Researcher: The target is UPF0235 protein AUJ68_02395 from Candidatus Woesearchaeota, possibly just one domain of it. The binder is a nanobody aimed at a strand surface and neighbouring helix.

Target sequence: MAKLSGRRFAIMARPGASKTMLLGYDEARKAFRVAIAAPPDKGKANVELEQFLSKFLGAKVRVVAGASSRKKMLELSG

Starting nanobody: QVQLQESGGGLVQAGGSLRLSCAASGQTEGLHGMGWFRQAPGKEREFVALIKKIGGKKYYADSVQGRFTISRDNAETTVYLQMNSLKPEDTAVYYCAALWSPDWREGGIIVYWGQGTQVTVSS

Structure prediction before any mutation:
């Protein structure tokens, strides 16, 4: 039972934006498009993304795959 | 598994109003939230509004803030989008979206989409 506590989803990150916000949905990649108000530095963008999505979803969210890429996999903590 | 049924689209003059509805059925205990996206011809599908299941917090795209209001019924399985002060730029197919999770075995958030309902705003 490897996935007892996790719920995962994908996002396509657009760092370097003036404002962090949900932009839309990428059908081909099955991922939400999210603008990130942080430089493309993976550490800063990932922290901003996690904070935004945690507030947006009302649950803790962590990047679990794709930390260095535009397509990132996130997991909700339950 | 969740099925979505949309209604309420149509043709309206600029400045007018429309109300969209979307009813979810099936395994609705897995819902995390419901909302609306829209897609104009030749453009990517863009976020419009979402209401969270837990707590009912509402989120809007900047382009609709102050003009559109998302709400839900008491059972939290039907969502509505009240669209006021409509502009020609709001013309699009509007898709209901449900953020849903199956049981915990294969964790993940699945997005279910309705078939879409056309909203056309004439000047």
């Amino acid at each position: 039972m490897a996935k007892l506590s996790g719920r995962r989803f994908a996002i396509m990150a657009r760092p370097g934006a003036s404002k962090t916000m949900l932009l839309g949905y990428d059908e081909a990649r099955k991922a939400f498009r999210v603008a990130i108000a942080a430089p493309p530095d993976k550490g800063k963008a990932n922290v901003e993304l996690e904070q935004f999505l945690s507030k947006f979803l009302g649950a803790k969210v962590r990047v679990v795959a794709g930390a260095s890429s535009r397509k990132k996999m996130l997991e909700l903590s339950g | 598994q969740v099925q979505l049924q949309e209604s309420g689209g149509g043709l309206v003059q600029a400045g007018g109003s429309l109300r969209l509805s979307c009813a979810a059925s099936g395994q609705t205990e897995g819902l995390h939230g419901m909302g609306w996206f829209r897609q104009a011809p030749g453009k990517e599908r863009e976020f419009v509004a979402l209401i969270k299941k837990i707590g009912g917090k509402k989120y809007y795209a900047d382009s609709v803030q102050g003009r559109f209001t998302i709400s839900r019924d008491n059972a939290e399985t039907t969502v509505y989008l009240q669209m006021n002060s409509l502009k020609p730029e709001d013309t699009a197919v509007y898709y209901c979206a449900a953020l849903w999770s199956p049981d915990w075995r294969e964790g993940g958030i699945i997005v279910y989409w309705g078939q879409g309902t056309q909203v056309t705003v004439s000047s």

What holds them together?

Modeller: The structures and binding changes here all come from computation, with nothing measured. Numbering is sequential along each chain. The binder's framework covers target Leu22 to Tyr25 and forms salt bridges with Lys19, Glu27 and Arg33. CDR2 meets the helix at Lys55 to Leu57, while CDR3 lies over Phe9, Phe32 and Leu76.

Researcher: What does Y59K do in CDR2?

Modeller: Predicted affinity is about unchanged. Binder Tyr59 hydrogen-bonds to the backbone of target Lys55 and Phe56 and rests against Phe56. Lysine keeps only the packing, so those bonds seem dispensable.

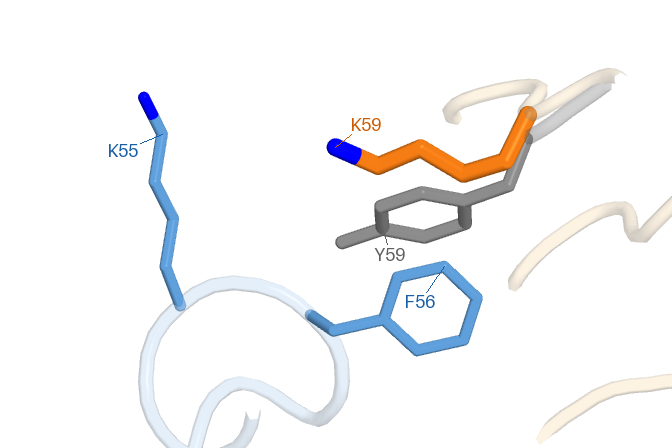
Y59K beside target Lys55 and Phe56, with the old side chain gray, the new one orange and target residues blue. Each close-up shows one of several predicted models, with close polar atoms joined by dashes; the text follows the consensus of the predictions, so the two can differ.

Researcher: And W104F+I109F, in CDR3?

Modeller: That mutant ranks lower. In the incumbent, Trp104 contacts target Leu4, while Ile109 pairs backbones with target Arg8 and sits against Phe9 and Leu76. The mutant has no reliable pose, and the two substitutions' effects cannot be separated.

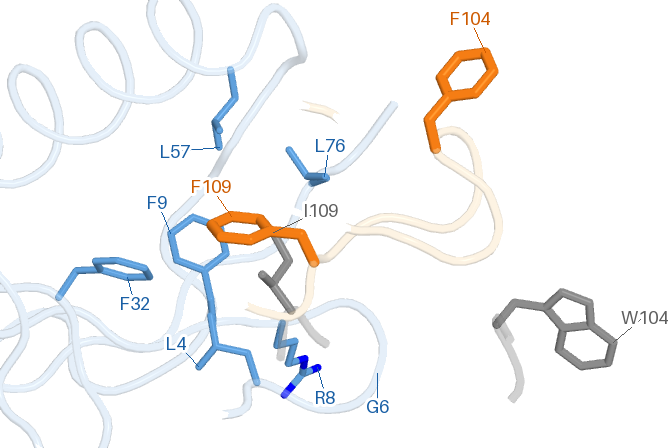
W104F+I109F with target Leu4, Arg8, Phe9 and Leu76.

Researcher: What about Y59F?

Modeller: It ranks about level. Removing the hydroxyl removes the hydrogen bonds, but the ring still meets target Phe56. As with lysine, packing appears sufficient.

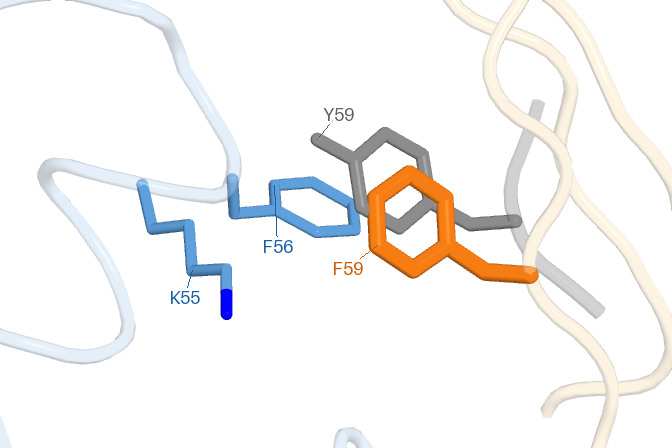
Y59F beside target Lys55 and Phe56.

Researcher: How does I109D+V111T fare?

Modeller: Predicted affinity falls sharply. These CDR3 residues cover a hydrophobic patch, Ile109 on target Phe9 and Leu76, Val111 on Phe32. Putting short polar side chains there together may be costly, though the new pose is too uncertain to confirm that.

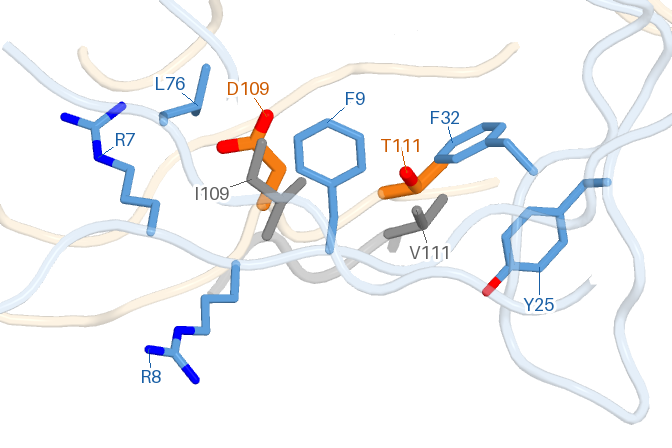
I109D+V111T with target Phe9, Phe32 and Leu76.

Researcher: What happens with R105L?

Modeller: It is predicted to diminish binding. Arg105 in CDR3 has no consistent target contact, and the mutant cannot be placed confidently, so contacts do not explain the loss.

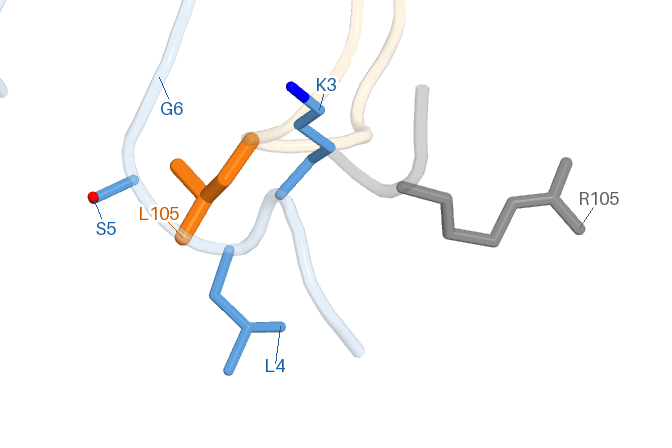
R105L laid onto the earlier pose, near target Lys3 to Gly6.

Researcher: And next door, E106W?

Modeller: This is expected to be a weaker binder. Glu106 also lacks a lasting contact, and the tryptophan mutant's pose is uncertain. These polar residues may help the loop's shape or solvation. The starting design remains the incumbent.

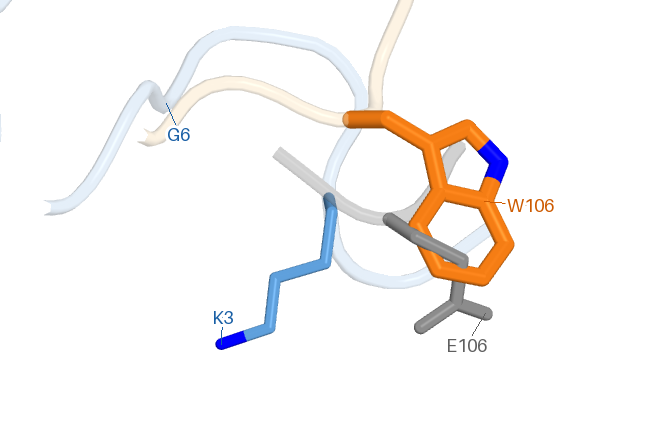
E106W laid onto the earlier pose, near target Lys3 and Gly6.

Researcher: What of S101L, also in CDR3?

Modeller: It is predicted to boost binding and becomes the incumbent. Serine grazes target Arg7, whereas leucine grazes Leu76. Binder His32 gains packing on target Leu57 and a hydrogen bond to the Phe56 backbone, and binder Phe47 gains packing on Leu23, though Ile109 leaves Leu76. The benefit may come from resettling the interface.

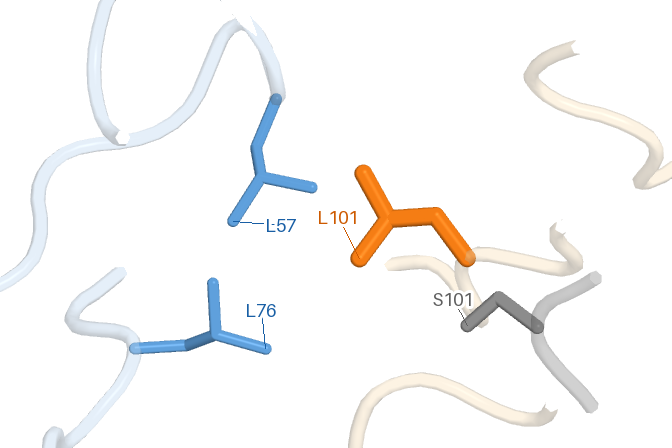
S101L near target Leu57 and Leu76, with the old binder laid onto the new pose.

Researcher: From there, L99G+L101P?

Modeller: Expected affinity falls. Binder Leu99 lies against target Phe32 and Phe56, and Leu101 brushes Leu76. Glycine removes a side chain and proline constrains the backbone. Either could unsettle CDR3, but no dependable pose emerges.

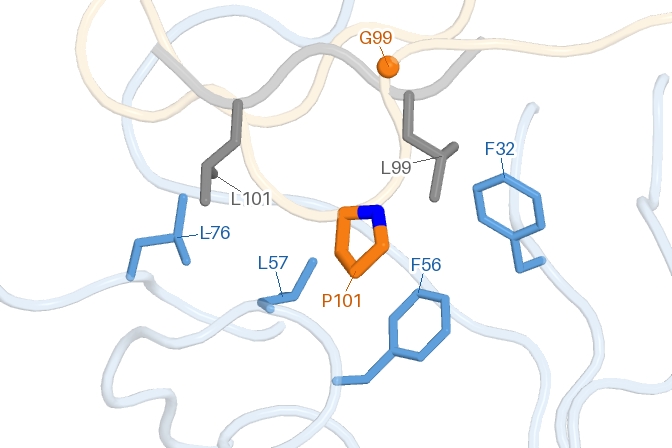
L99G+L101P laid onto the earlier pose, with target Phe32, Phe56, Leu57 and Leu76.

Researcher: What does K52R+G107D do?

Modeller: The ranking hardly moves. In CDR2, Lys52 bonds to the backbone of target Lys55 and Phe56 and leans on Phe56; arginine retains only the Lys55 bond. Position 107 skims target Gly6 either way. Binder His32 and Leu99 also lose their Phe56 contacts, at no evident net cost.

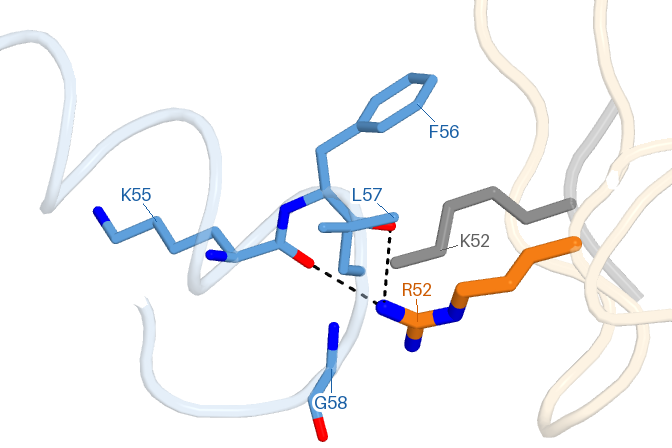
K52R beside target Lys55 to Gly58.

Researcher: And L101V+I110E?

Modeller: Predicted binding stays much the same. Valine still brushes target Leu76, and neither residue at 110 holds a steady contact. Binder Ile109 regains Leu76 while Lys52 and Leu99 lose packing on Phe56, perhaps an even trade.

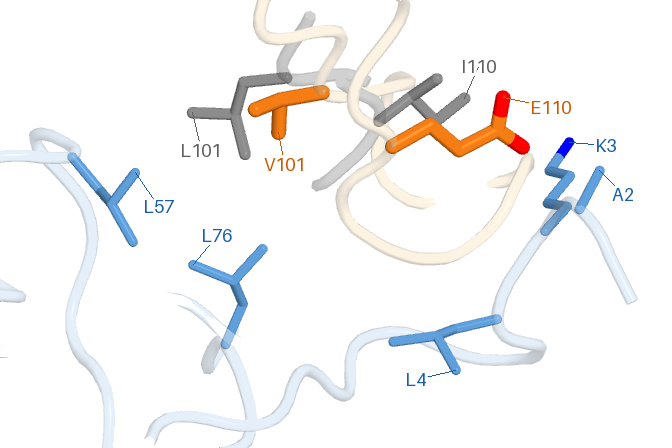
L101V+I110E with target Leu4, Leu57 and Leu76.

Researcher: How about I109V?

Modeller: It ranks alongside the incumbent, which stays. Ile109 now touches target Phe9 and Leu57, and the smaller valine keeps only Phe9. Binder His32 gains a bond to the Leu57 backbone and Pro102 meets target Arg7, but binder Glu44 nears the like-charged Asp26. These shifts may cancel.

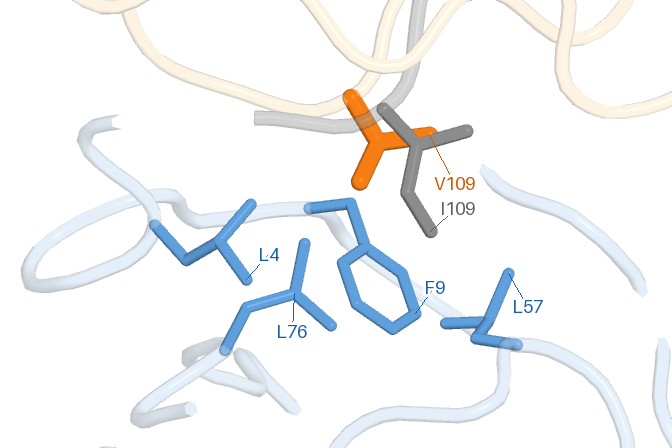
I109V with target Phe9 and Leu57.

Researcher: What comes of H32W+K52R?

Modeller: Predicted affinity rises greatly, and this becomes the incumbent. In CDR1, His32 bonds to the target Phe56 backbone and contacts Leu57. Tryptophan covers both side chains and bonds to the Leu57 backbone, while Arg52 gives up lysine's bonds and only grazes Leu57 and Gly58. Elsewhere, binder Ile109 gains target Phe32 and Leu99 loses Phe56, among other shifts. A broad ring with a hydrogen-bond donor plausibly suits this hydrophobic helix end, but no mutant isolates it.

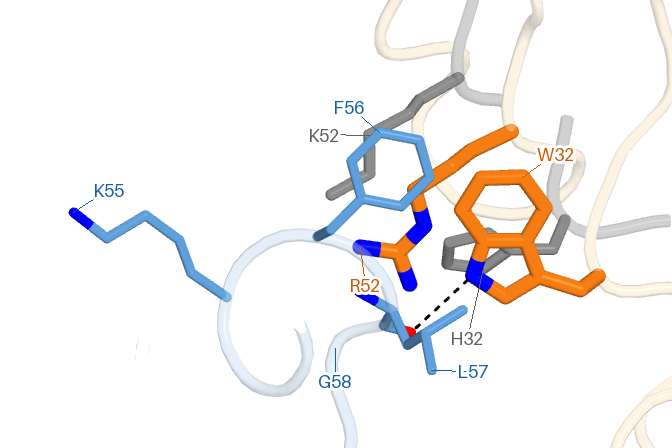
H32W+K52R against target Lys55 to Gly58.

Researcher: And I109E on that background?

Modeller: It is expected to enhance affinity and is carried forward. Isoleucine sits against target Phe9, Phe32 and Leu57, whereas glutamate just reaches Lys30. Binder Gly108 loses its backbone pairing with target Arg8. Charge attraction may outweigh these losses, though the contact is faint. The earlier aspartate is shorter and comes with V111T on a different background, so it need not behave alike.

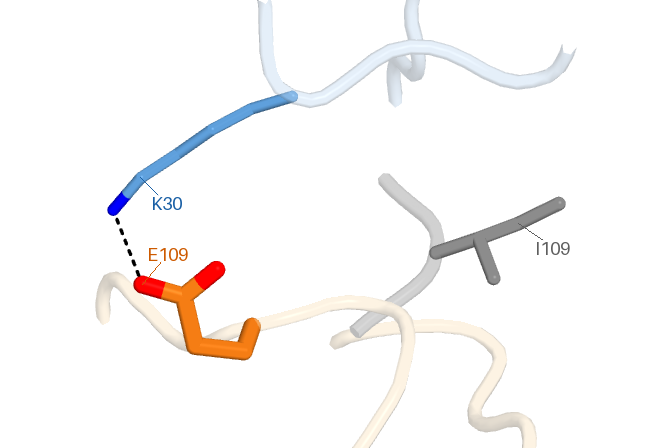
I109E near target Lys30, with the old binder laid onto the new pose.

Researcher: What about P102R+G108S in CDR3?

Modeller: The pair ranks higher and takes over as incumbent. Pro102's backbone bond to target Arg7 gives way to a glancing contact from arginine. Ser108 hydrogen-bonds to Arg7, where glycine has no steady contact, and binder Ile110 now packs against Arg7 too. That new hold may explain the gain, but neither substitution can claim it alone.

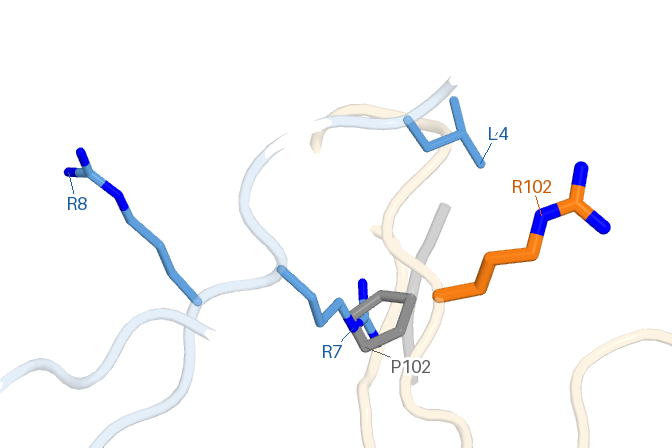
P102R near target Leu4, Arg7 and Arg8.

Researcher: How does E109Y compare?

Modeller: It is expected to reduce affinity. In the incumbent, Glu109 forms a salt bridge with target Lys30, which tyrosine trades for packing on Phe9 and Phe32. The pose shifts, binder Ile110 loses Arg7 and Phe9, and binder Arg102 approaches the like-charged Arg7. The salt bridge seems to support a better loop arrangement.

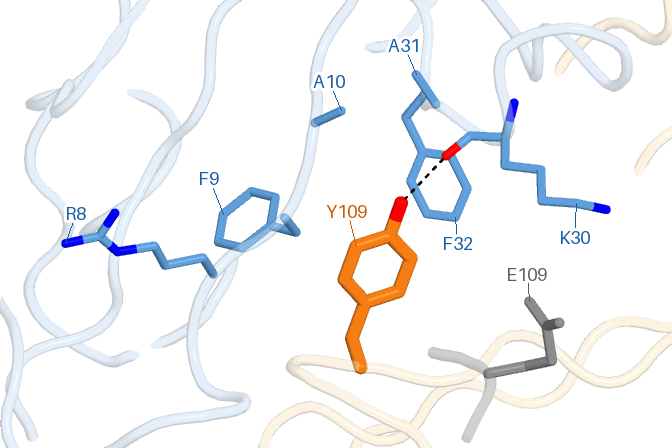
E109Y with target Phe9, Lys30 and Phe32, the old binder laid onto the new pose.

Researcher: And R52K+L101Y?

Modeller: This is expected to be a weaker binder. Position 52 touches the helix end only lightly with either residue. Leu101 now nestles against target Leu57 and Leu76, while tyrosine keeps only Leu76. The ring may fit poorly there, though the lysine could also contribute.

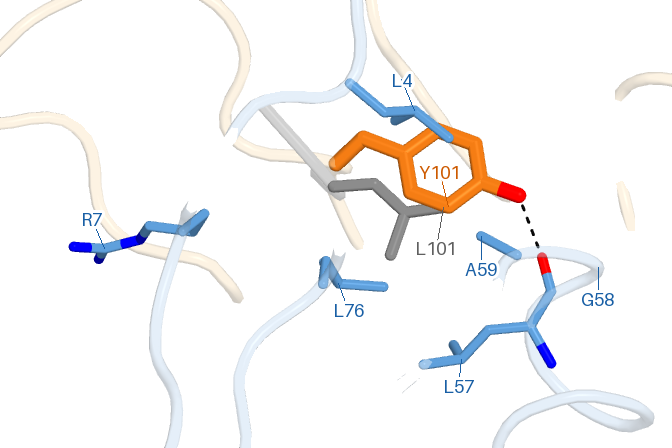
L101Y with target Leu57 and Leu76.

Researcher: Which design is best overall?

Modeller: The one carrying H32W+K52R+S101L+P102R+G108S+I109E. It ranks far higher than the start, with a confidently predicted interface.

Final nanobody: QVQLQESGGGLVQAGGSLRLSCAASGQTEGLWGMGWFRQAPGKEREFVALIRKIGGKKYYADSVQGRFTISRDNAETTVYLQMNSLKPEDTAVYYCAALWLRDWREGSEIVYWGQGTQVTVSS

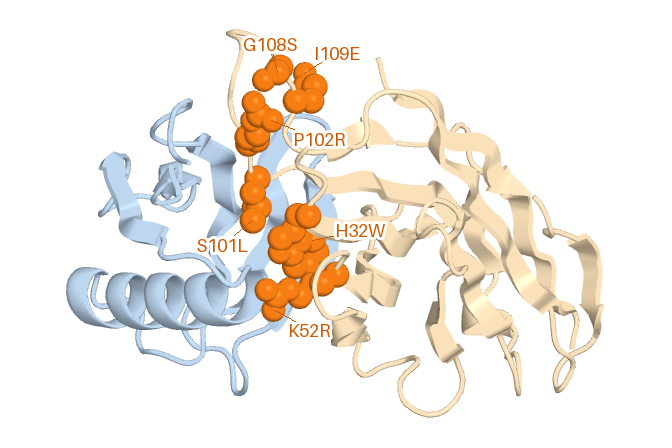
The final complex, with the target pale blue, the binder pale orange and side chains that differ from the start as orange spheres.

Researcher: So what does this target want from a binder?

Modeller: The predictions favor hydrophobic cover for its Phe56, Leu57 and Leu76, supplied by tryptophan at binder position 32 and a medium aliphatic residue at 101, with Leu99 on target Phe32. They favor glutamate at 109 facing target Lys30, and Ser108, introduced with Arg102, bonding to target Arg7 beside binder Ile110. Position 59 tolerates several side chains that pack on Phe56.

The framework persists throughout, though no substitution probes it: binder Phe37, Phe47 and Trp113 cover target Leu22 to Tyr25, while Glu44, Arg45 and Asp62 pair with target Arg33, Glu27 and Lys19 respectively.

The predictions disfavor aromatics at 109 and hydrophobic replacements at 105 or 106. They also weigh against short polar residues at 109 and 111 together, glycine at 99 with proline at 101, and tyrosine at 101 with lysine at 52.